User: The target is a bacterial histidine phosphatase family protein, and the starting design is a 64-residue minibinder.

Target: MTKLYLVRHGQDAGHSHENNDPGLSELGHQQAAEMAATLAPLGPLSVIVSPLCRTRETAQPLETAWNVAGDVVPAIREIPSPSNELDQRRQWLRRTMAGTWNDIAQTEPWLLPWRQALLDTLLGAQQDTVVVSHFVAINVAVGSAQNDGRLTLFRPNNCSITIMETDGTNLSLLELGEALETEVG

Starting design: SNMTYQEEAEQLYDEYEGEFEQMKKNQAEYLKDDLGKTDEEAKEILKDFRPMVVAMMSDVLGSR

Predicted complex (target, then binder):
Amino acid sequence: MTKLYLVRHGQDAGHSHENNDPGLSELGHQQAAEMAATLAPLGPLSVIVSPLCRTRETAQPLETAWNVAGDVVPAIREIPSPSNELDQRRQWLRRTMAGTWNDIAQTEPWLLPWRQALLDTLLGAQQDTVVVSHFVAINVAVGSAQNDGRLTLFRPNNCSITIMETDGTNLSLLELGEALETEVG
Amino acid sequence: SNMTYQEEAEQLYDEYEGEFEQMKKNQAEYLKDDLGKTDEEAKEILKDFRPMVVAMMSDVLGSR
């Protein structure tokens, strides 16, 4: 059994049309440091990280504590969006985001390869691994373990740690990360 | 600009609130029909639907 420590990235620094891949806010960096302090006694472990700036910055305190470099893994990035055009993205979000993967299979089947690549990456872990990723990606993993096809089952807090394990075929949930508080800007 | 994705997601939810309420109803049906929950259990599970969807949209809006 291989343990997976799924971390939602820290709070972002804010965005504009000139910078749509921001790093962490000051609070986000504090959250990442606290997460790293929690995980540090368990390692060093393997680290994989989504390619976005906010996830790479979230991993940095732990990488420093363990003197390791996390592997950038595109498969654990957030659920992709269909278009850069704002109105199409907003319409897609409102249609899709509260639904289920059965609905997605009928209306947005181009998302199924992303979901499968994410799950294959988690199932394929050969050693205990910290996974620095995103909201929907973490919900996909938990939903697979619980046979719950909703896109959102719970709301992991920034830098919360959801603990799962795998035998290479199935995912099991050991502990949900801290959830249920609304974050404000 | 310093608008957070959370602030943008809240504005989006409010703009399309009727559609999100329909999606909440669809999730309630899924919970009962597919996962065997009672009406009361589904209502409890979905009591935080808005903040959960807003948090999800916050992460998704920042992805490309």

How does the binder sit?

Model: Its first helix runs along target Arg90, Arg94 and Ala98 toward Arg150. Its second lies against target Leu93, Met97 and Phe135, placing binder Asp59 beside target Arg8 and His9. Every structure and outcome here is computed, with nothing measured.

User: The first trial mutates the binder with Gln27Trp and Ser63Val. What happens?

Model: Gln27 hydrogen-bonds to the target's Ala98 backbone and touches its Arg150, while Ser63 meets target Glu78. The pair ranks far worse than the start. No reliable pose emerges; tryptophan may be too bulky here, though either mutation could be responsible.

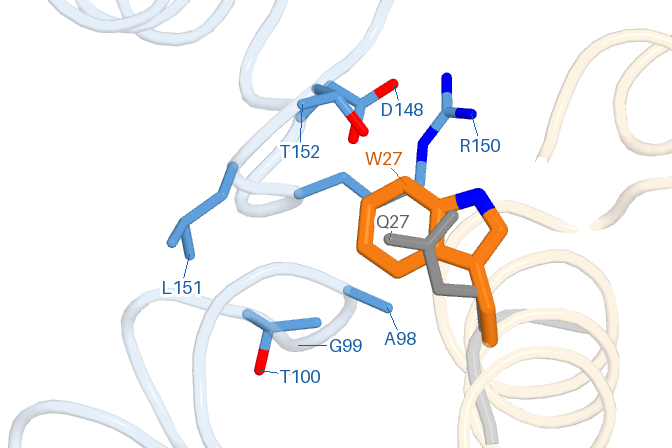
Gln27Trp overlaid on the earlier pose near target Ala98 and Arg150, with the old side chain gray, the new orange and target residues blue. Here and below, any dashes link polar atoms that lie close in one sampled model; a bond that most other predictions lack is treated as absent in the text.

User: What about Gln27Asn with Met56Gln?

Model: Gln27 sits by target Ala98 and Arg150, and Met56 rests against target Met97, Phe135, Val136 and Thr152. This ranks far better and becomes the best design so far. Asn27 keeps the backbone bond, while Gln56 stays in methionine's niche and hydrogen-bonds to target Thr152. Satisfying that hydroxyl may help, but the two effects are not separated.

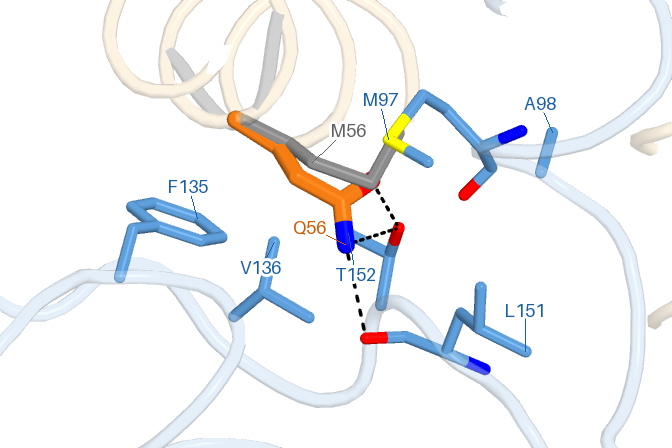
Met56Gln among target Met97, Phe135, Val136 and Thr152.

User: Building on that, Leu31Ser?

Model: Leu31 leans on target Arg150. With serine, the design ranks far worse and has no dependable placement. Serine is probably too small to cover the arginine's hydrocarbon stem.

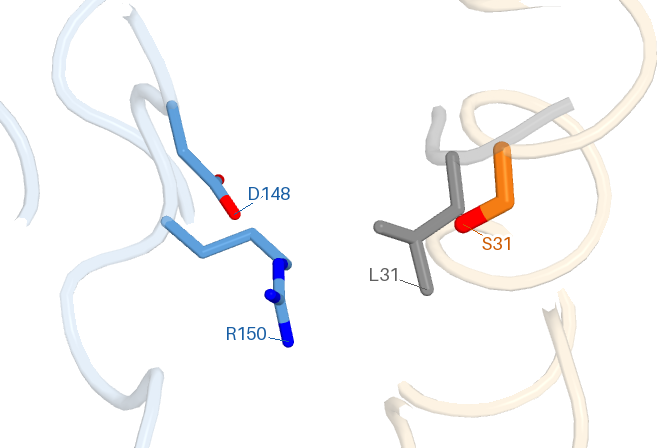
Leu31Ser overlaid on the earlier pose beside target Asp148 and Arg150.

User: And Asp59Trp?

Model: Asp59 forms a salt bridge with target Arg8 and hydrogen-bonds to target His9 and the Phe135 backbone. Tryptophan ranks far worse. The pose becomes uncertain, plausibly because a large neutral ring cannot replace a carboxylate in this polar pocket.

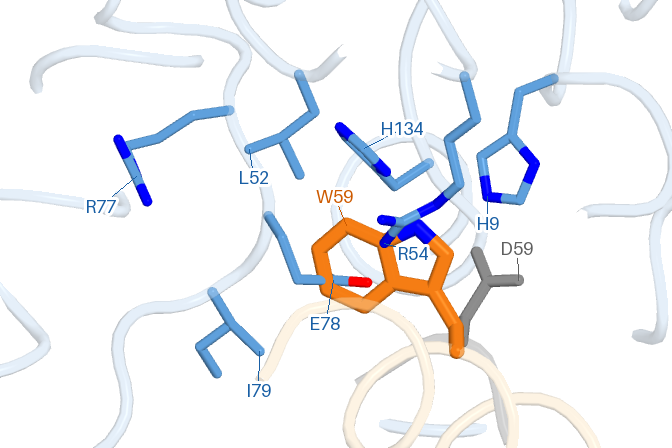
Asp59Trp overlaid on the earlier pose among target His9, Arg54 and Glu78.

User: How does Met23Arg fare?

Model: Met23 touches target Ala98. Arginine ranks better, so it joins Asn27 and Gln56 in the best design so far. It keeps that contact and hydrogen-bonds to the backbone of target Arg94 and Met97. Carbonyls exposed near the end of a target helix likely suit its positive tip.

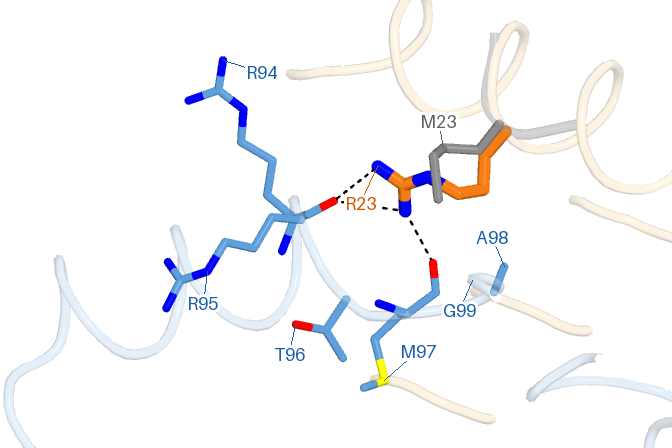
Met23Arg beside target Arg94, Met97 and Ala98.

User: What does Ile45Tyr do?

Model: Ile45 only grazes target Arg150. The ranking is essentially unchanged, and isoleucine stays. Tyrosine finds no lasting target contact, suggesting that this position contributes little to the interface.

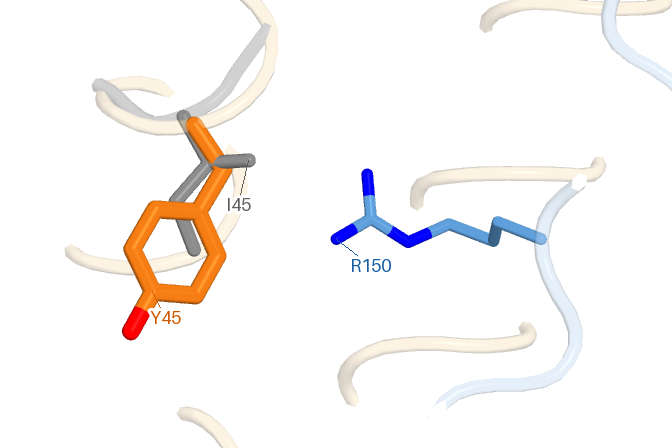
Ile45Tyr near target Arg150.

User: And Asp59Glu?

Model: Asp59 engages the target's Arg8, His9, Arg54 and Phe135. Glutamate ranks worse than the best design so far. It forms salt bridges with target Arg8 and Arg54 and a hydrogen bond to His134, but loses the bond to the Phe135 backbone. Binder Met3 and Tyr5 also lose contacts, so the extra length may shift the binder's seating.

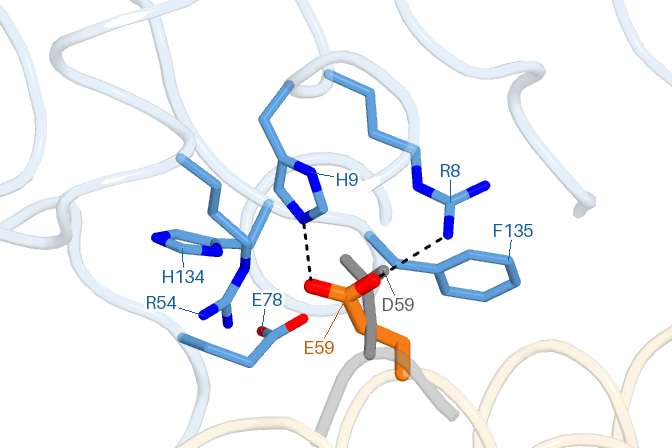
Asp59Glu among target Arg8, His9, Arg54 and His134.

User: What happens with Glu19Ile?

Model: Glu19 makes a salt bridge with target Arg94. The mutant ranks far worse. It adopts a different pose, with Ile19 against target Pro109, which suggests that the charge pair helps position the first helix.

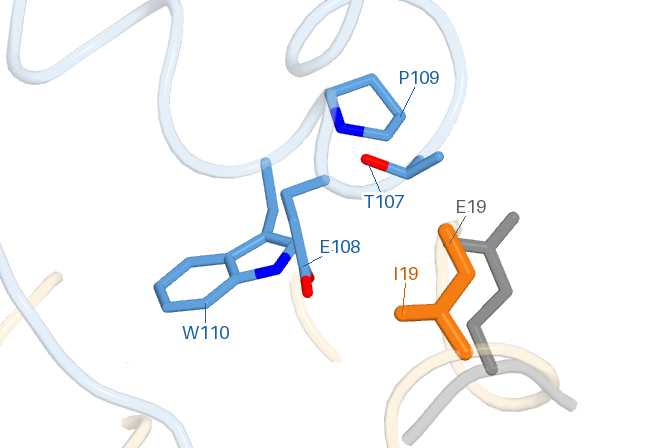
Glu19Ile near target Pro109 and Trp110, with the old binder overlaid on the new pose.

User: Glu15Lys together with Met52Glu?

Model: Glu15 pairs with target Arg90, and Met52 lies across target Thr152, Phe154 and Arg155. Together the mutations rank far worse. The binder moves, leaving Lys15 without a stable partner and Glu52 against target Asn84. Repulsion from target Arg90, lost nonpolar packing or both could explain it.

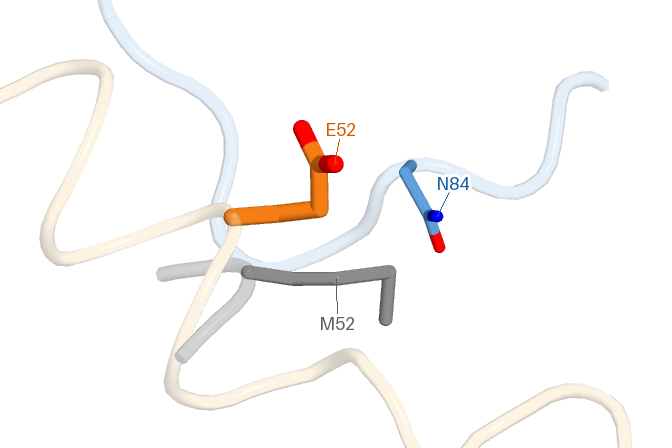
Met52Glu near target Asn84, with the old binder overlaid on the new pose.

User: How about Arg23Trp with Met52Trp?

Model: Arg23 bonds to the target backbone at Arg94 and Met97, while Met52 covers the patch around target Phe154. This trial ranks far worse, yielding no convincing pose. Tryptophan cannot reproduce arginine's bonding pattern, and either ring might crowd the interface.

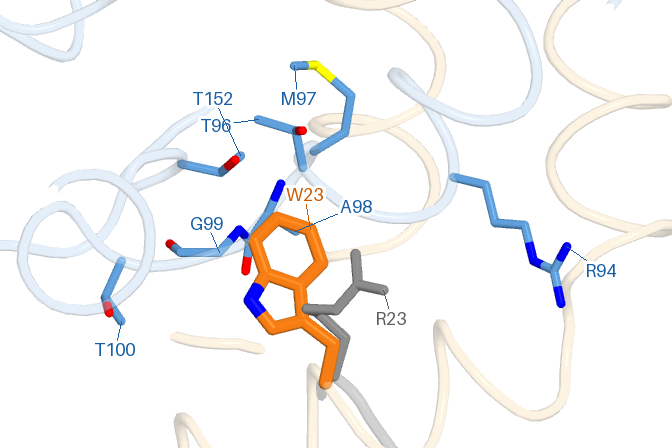
Arg23Trp overlaid on the earlier pose near target Arg94, Met97 and Ala98.

User: And Met52Asn alone?

Model: Met52 contacts target Thr152, Phe154 and Arg155. Asparagine ranks far worse, and the binder's placement is unresolved. That patch seems to need a longer, flexible, nonpolar side chain.

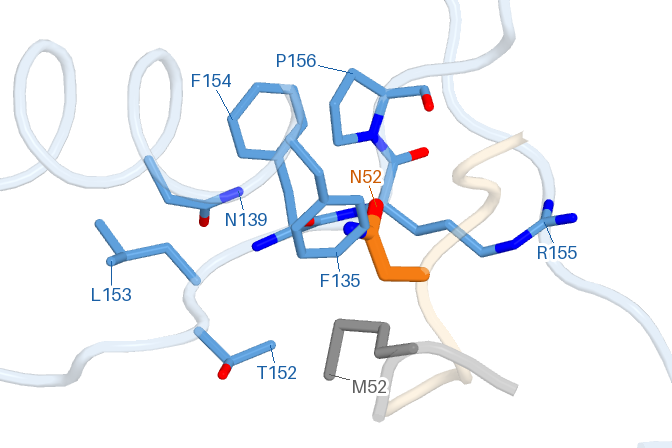
Met52Asn overlaid on the earlier pose beside target Thr152, Phe154 and Arg155.

User: What about Arg23Tyr with Arg64Asn?

Model: Arg23 donates hydrogen bonds to the target backbone, and Arg64 sits near the like charge of target Arg89. The combination ranks far worse. Tyr23 touches target Arg95 and Ala98 without those bonds, Asn64 only brushes the target, and binder Gln56 loses its bond to target Ala98. The missing bonds may outweigh any relief from repulsion.

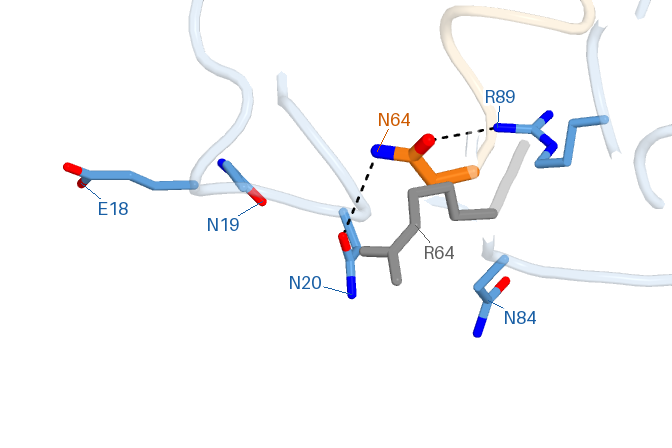
Arg64Asn near target Asn19, Asn84 and Arg89.

User: Tyr16Glu with Gln56Leu?

Model: Tyr16 hydrogen-bonds to target Gln91 and rests on Arg94. Gln56 bonds to target Thr152 and the backbone of Ala98 and Leu151. The result ranks far worse. Glu16 gains a salt bridge with target Arg94 and Leu56 preserves the packing, but the original hydrogen bonds vanish at both positions, which is the likely cost.

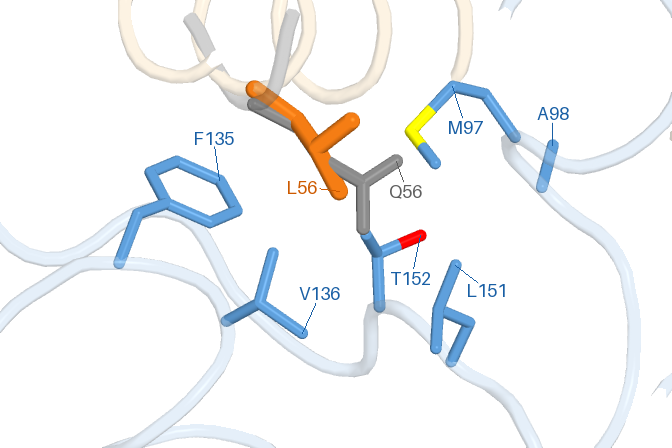
Gln56Leu among target Ala98, Phe135, Leu151 and Thr152.

User: How do Glu15Arg and Tyr16Ala fare?

Model: Glu15 pairs with target Arg90, and Tyr16 meets target Gln91 and Arg94. Replacing both ranks far worse, with no trustworthy pose. Arginine brings positive charge to an already positive surface and alanine removes the ring, so either may be to blame.

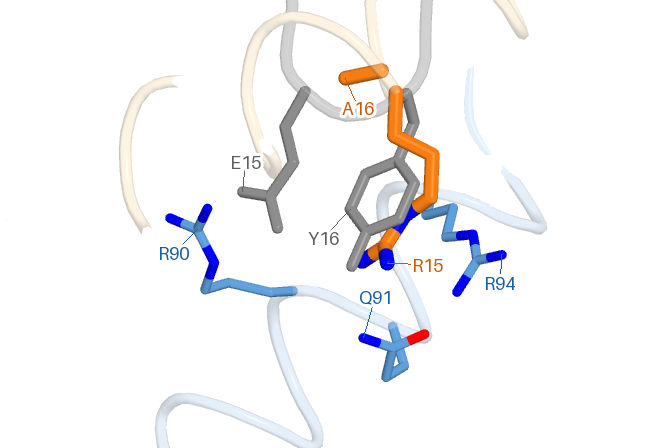
Tyr16Ala and Glu15Arg overlaid on the earlier pose beside target Arg90, Gln91 and Arg94.

User: And Phe20Met with Val60His?

Model: Phe20 lies against target Arg94, while Val60 nestles among target Glu78, Ile79, Trp92 and Leu93. These rank far worse. Met20 hardly reaches its old partner, and His60 trades target Glu78 and Ile79 for Ser81. Poorer nonpolar packing at either site is a plausible cause.

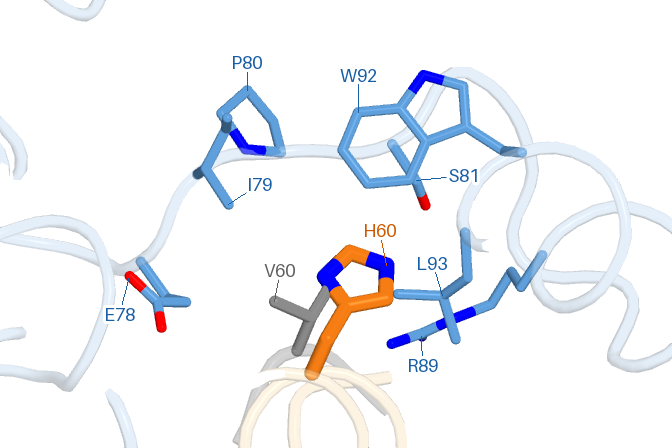
Val60His among target Ile79, Ser81, Trp92 and Leu93.

User: What does Gln56Val do by itself?

Model: Gln56 combines packing around target Met97 and Phe135 with hydrogen bonds to target Ala98, Leu151 and Thr152. Valine ranks worse. It retains only the Met97 and Phe135 contacts, supporting the idea that glutamine's reach and polar tip matter.

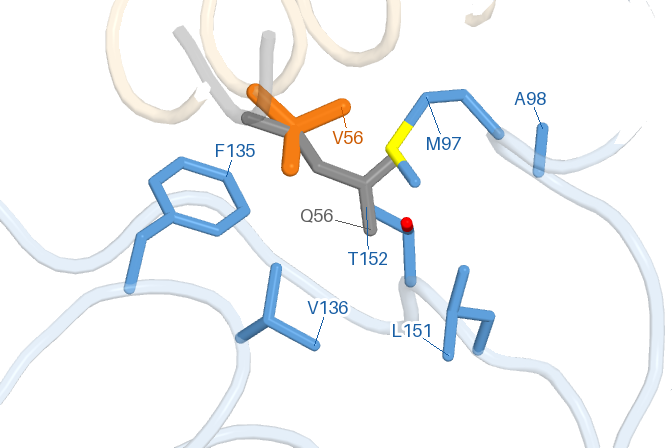
Gln56Val near target Met97, Phe135 and Thr152.

User: Tyr30Asn with Leu31Gln?

Model: Tyr30 hydrogen-bonds to the target's Gly149 backbone, and both original residues press against target Arg150. This variant ranks far worse. No pose is well supported, perhaps because the amides offer that arginine less nonpolar surface.

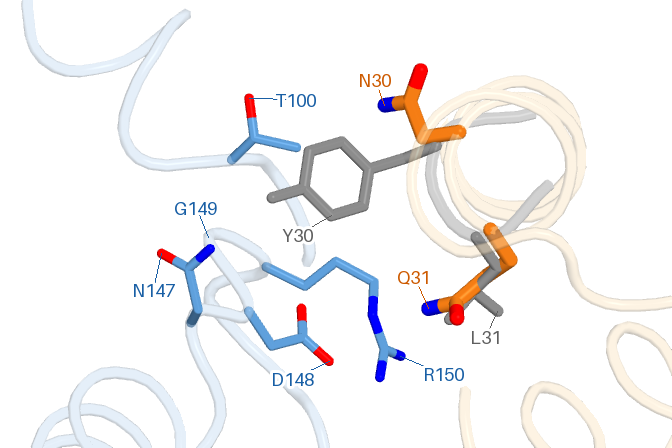
Tyr30Asn and Leu31Gln overlaid on the earlier pose near target Gly149 and Arg150.

User: What about Ser1Ile with Leu31Asp?

Model: Ser1 skims target His17, and Leu31 rests on target Arg150. The pair ranks worse. Ile1 remains peripheral, while Asp31 forms a salt bridge with that arginine and binder Tyr30 loses its hold on target Gly149. The charge pair may only partly replace leucine's packing, though its effect is not isolated.

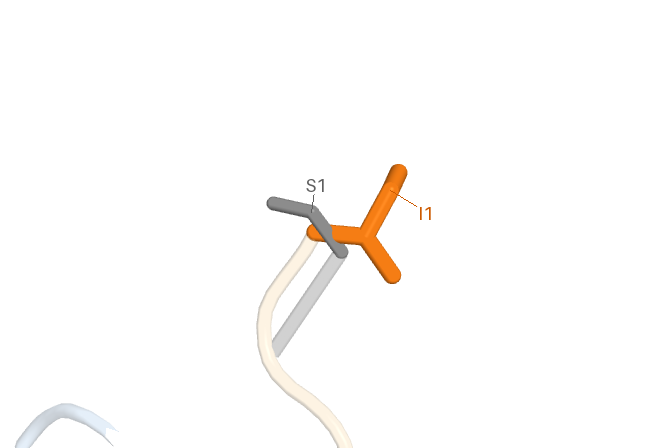
Ser1Ile, with no target residue close enough to be drawn.

User: Which design is best overall?

Model: The one carrying Met23Arg, Gln27Asn and Met56Gln. It ranks far better than the start, and its interface is predicted with confidence.

Final design: SNMTYQEEAEQLYDEYEGEFEQRKKNNAEYLKDDLGKTDEEAKEILKDFRPMVVAQMSDVLGSR

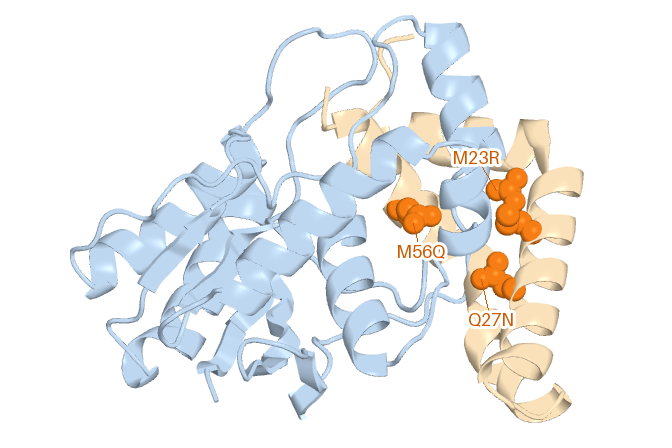
The final complex, with the target pale blue, the binder pale orange and the side chains from Met23Arg, Gln27Asn and Met56Gln as orange spheres.

User: So what does this target want from a binder?

Model: The predictions favor hydrogen-bond donors that reach the target backbone around Met97 and Ala98: binder Arg23, Gln56 and Asn27, although Asn27 is never tested alone. They also favor acidic Glu15 and Glu19 facing target Arg90 and Arg94, and the short carboxylate of Asp59 beside target Arg8 and His9.

Around these, the favored packing comes from Leu31 on target Arg150 and Met52 on target Phe154. Paired mutations suggest, less firmly, keeping aromatic rings at binder positions 16, 20 and 30 and a compact nonpolar residue at 60.

The predictions argue against tryptophan at the close-fitting sites tried, positive charge opposite target Arg90, and small polar replacements for packing residues. Even a new salt bridge can come with a worse ranking when existing hydrogen bonds and packing are lost.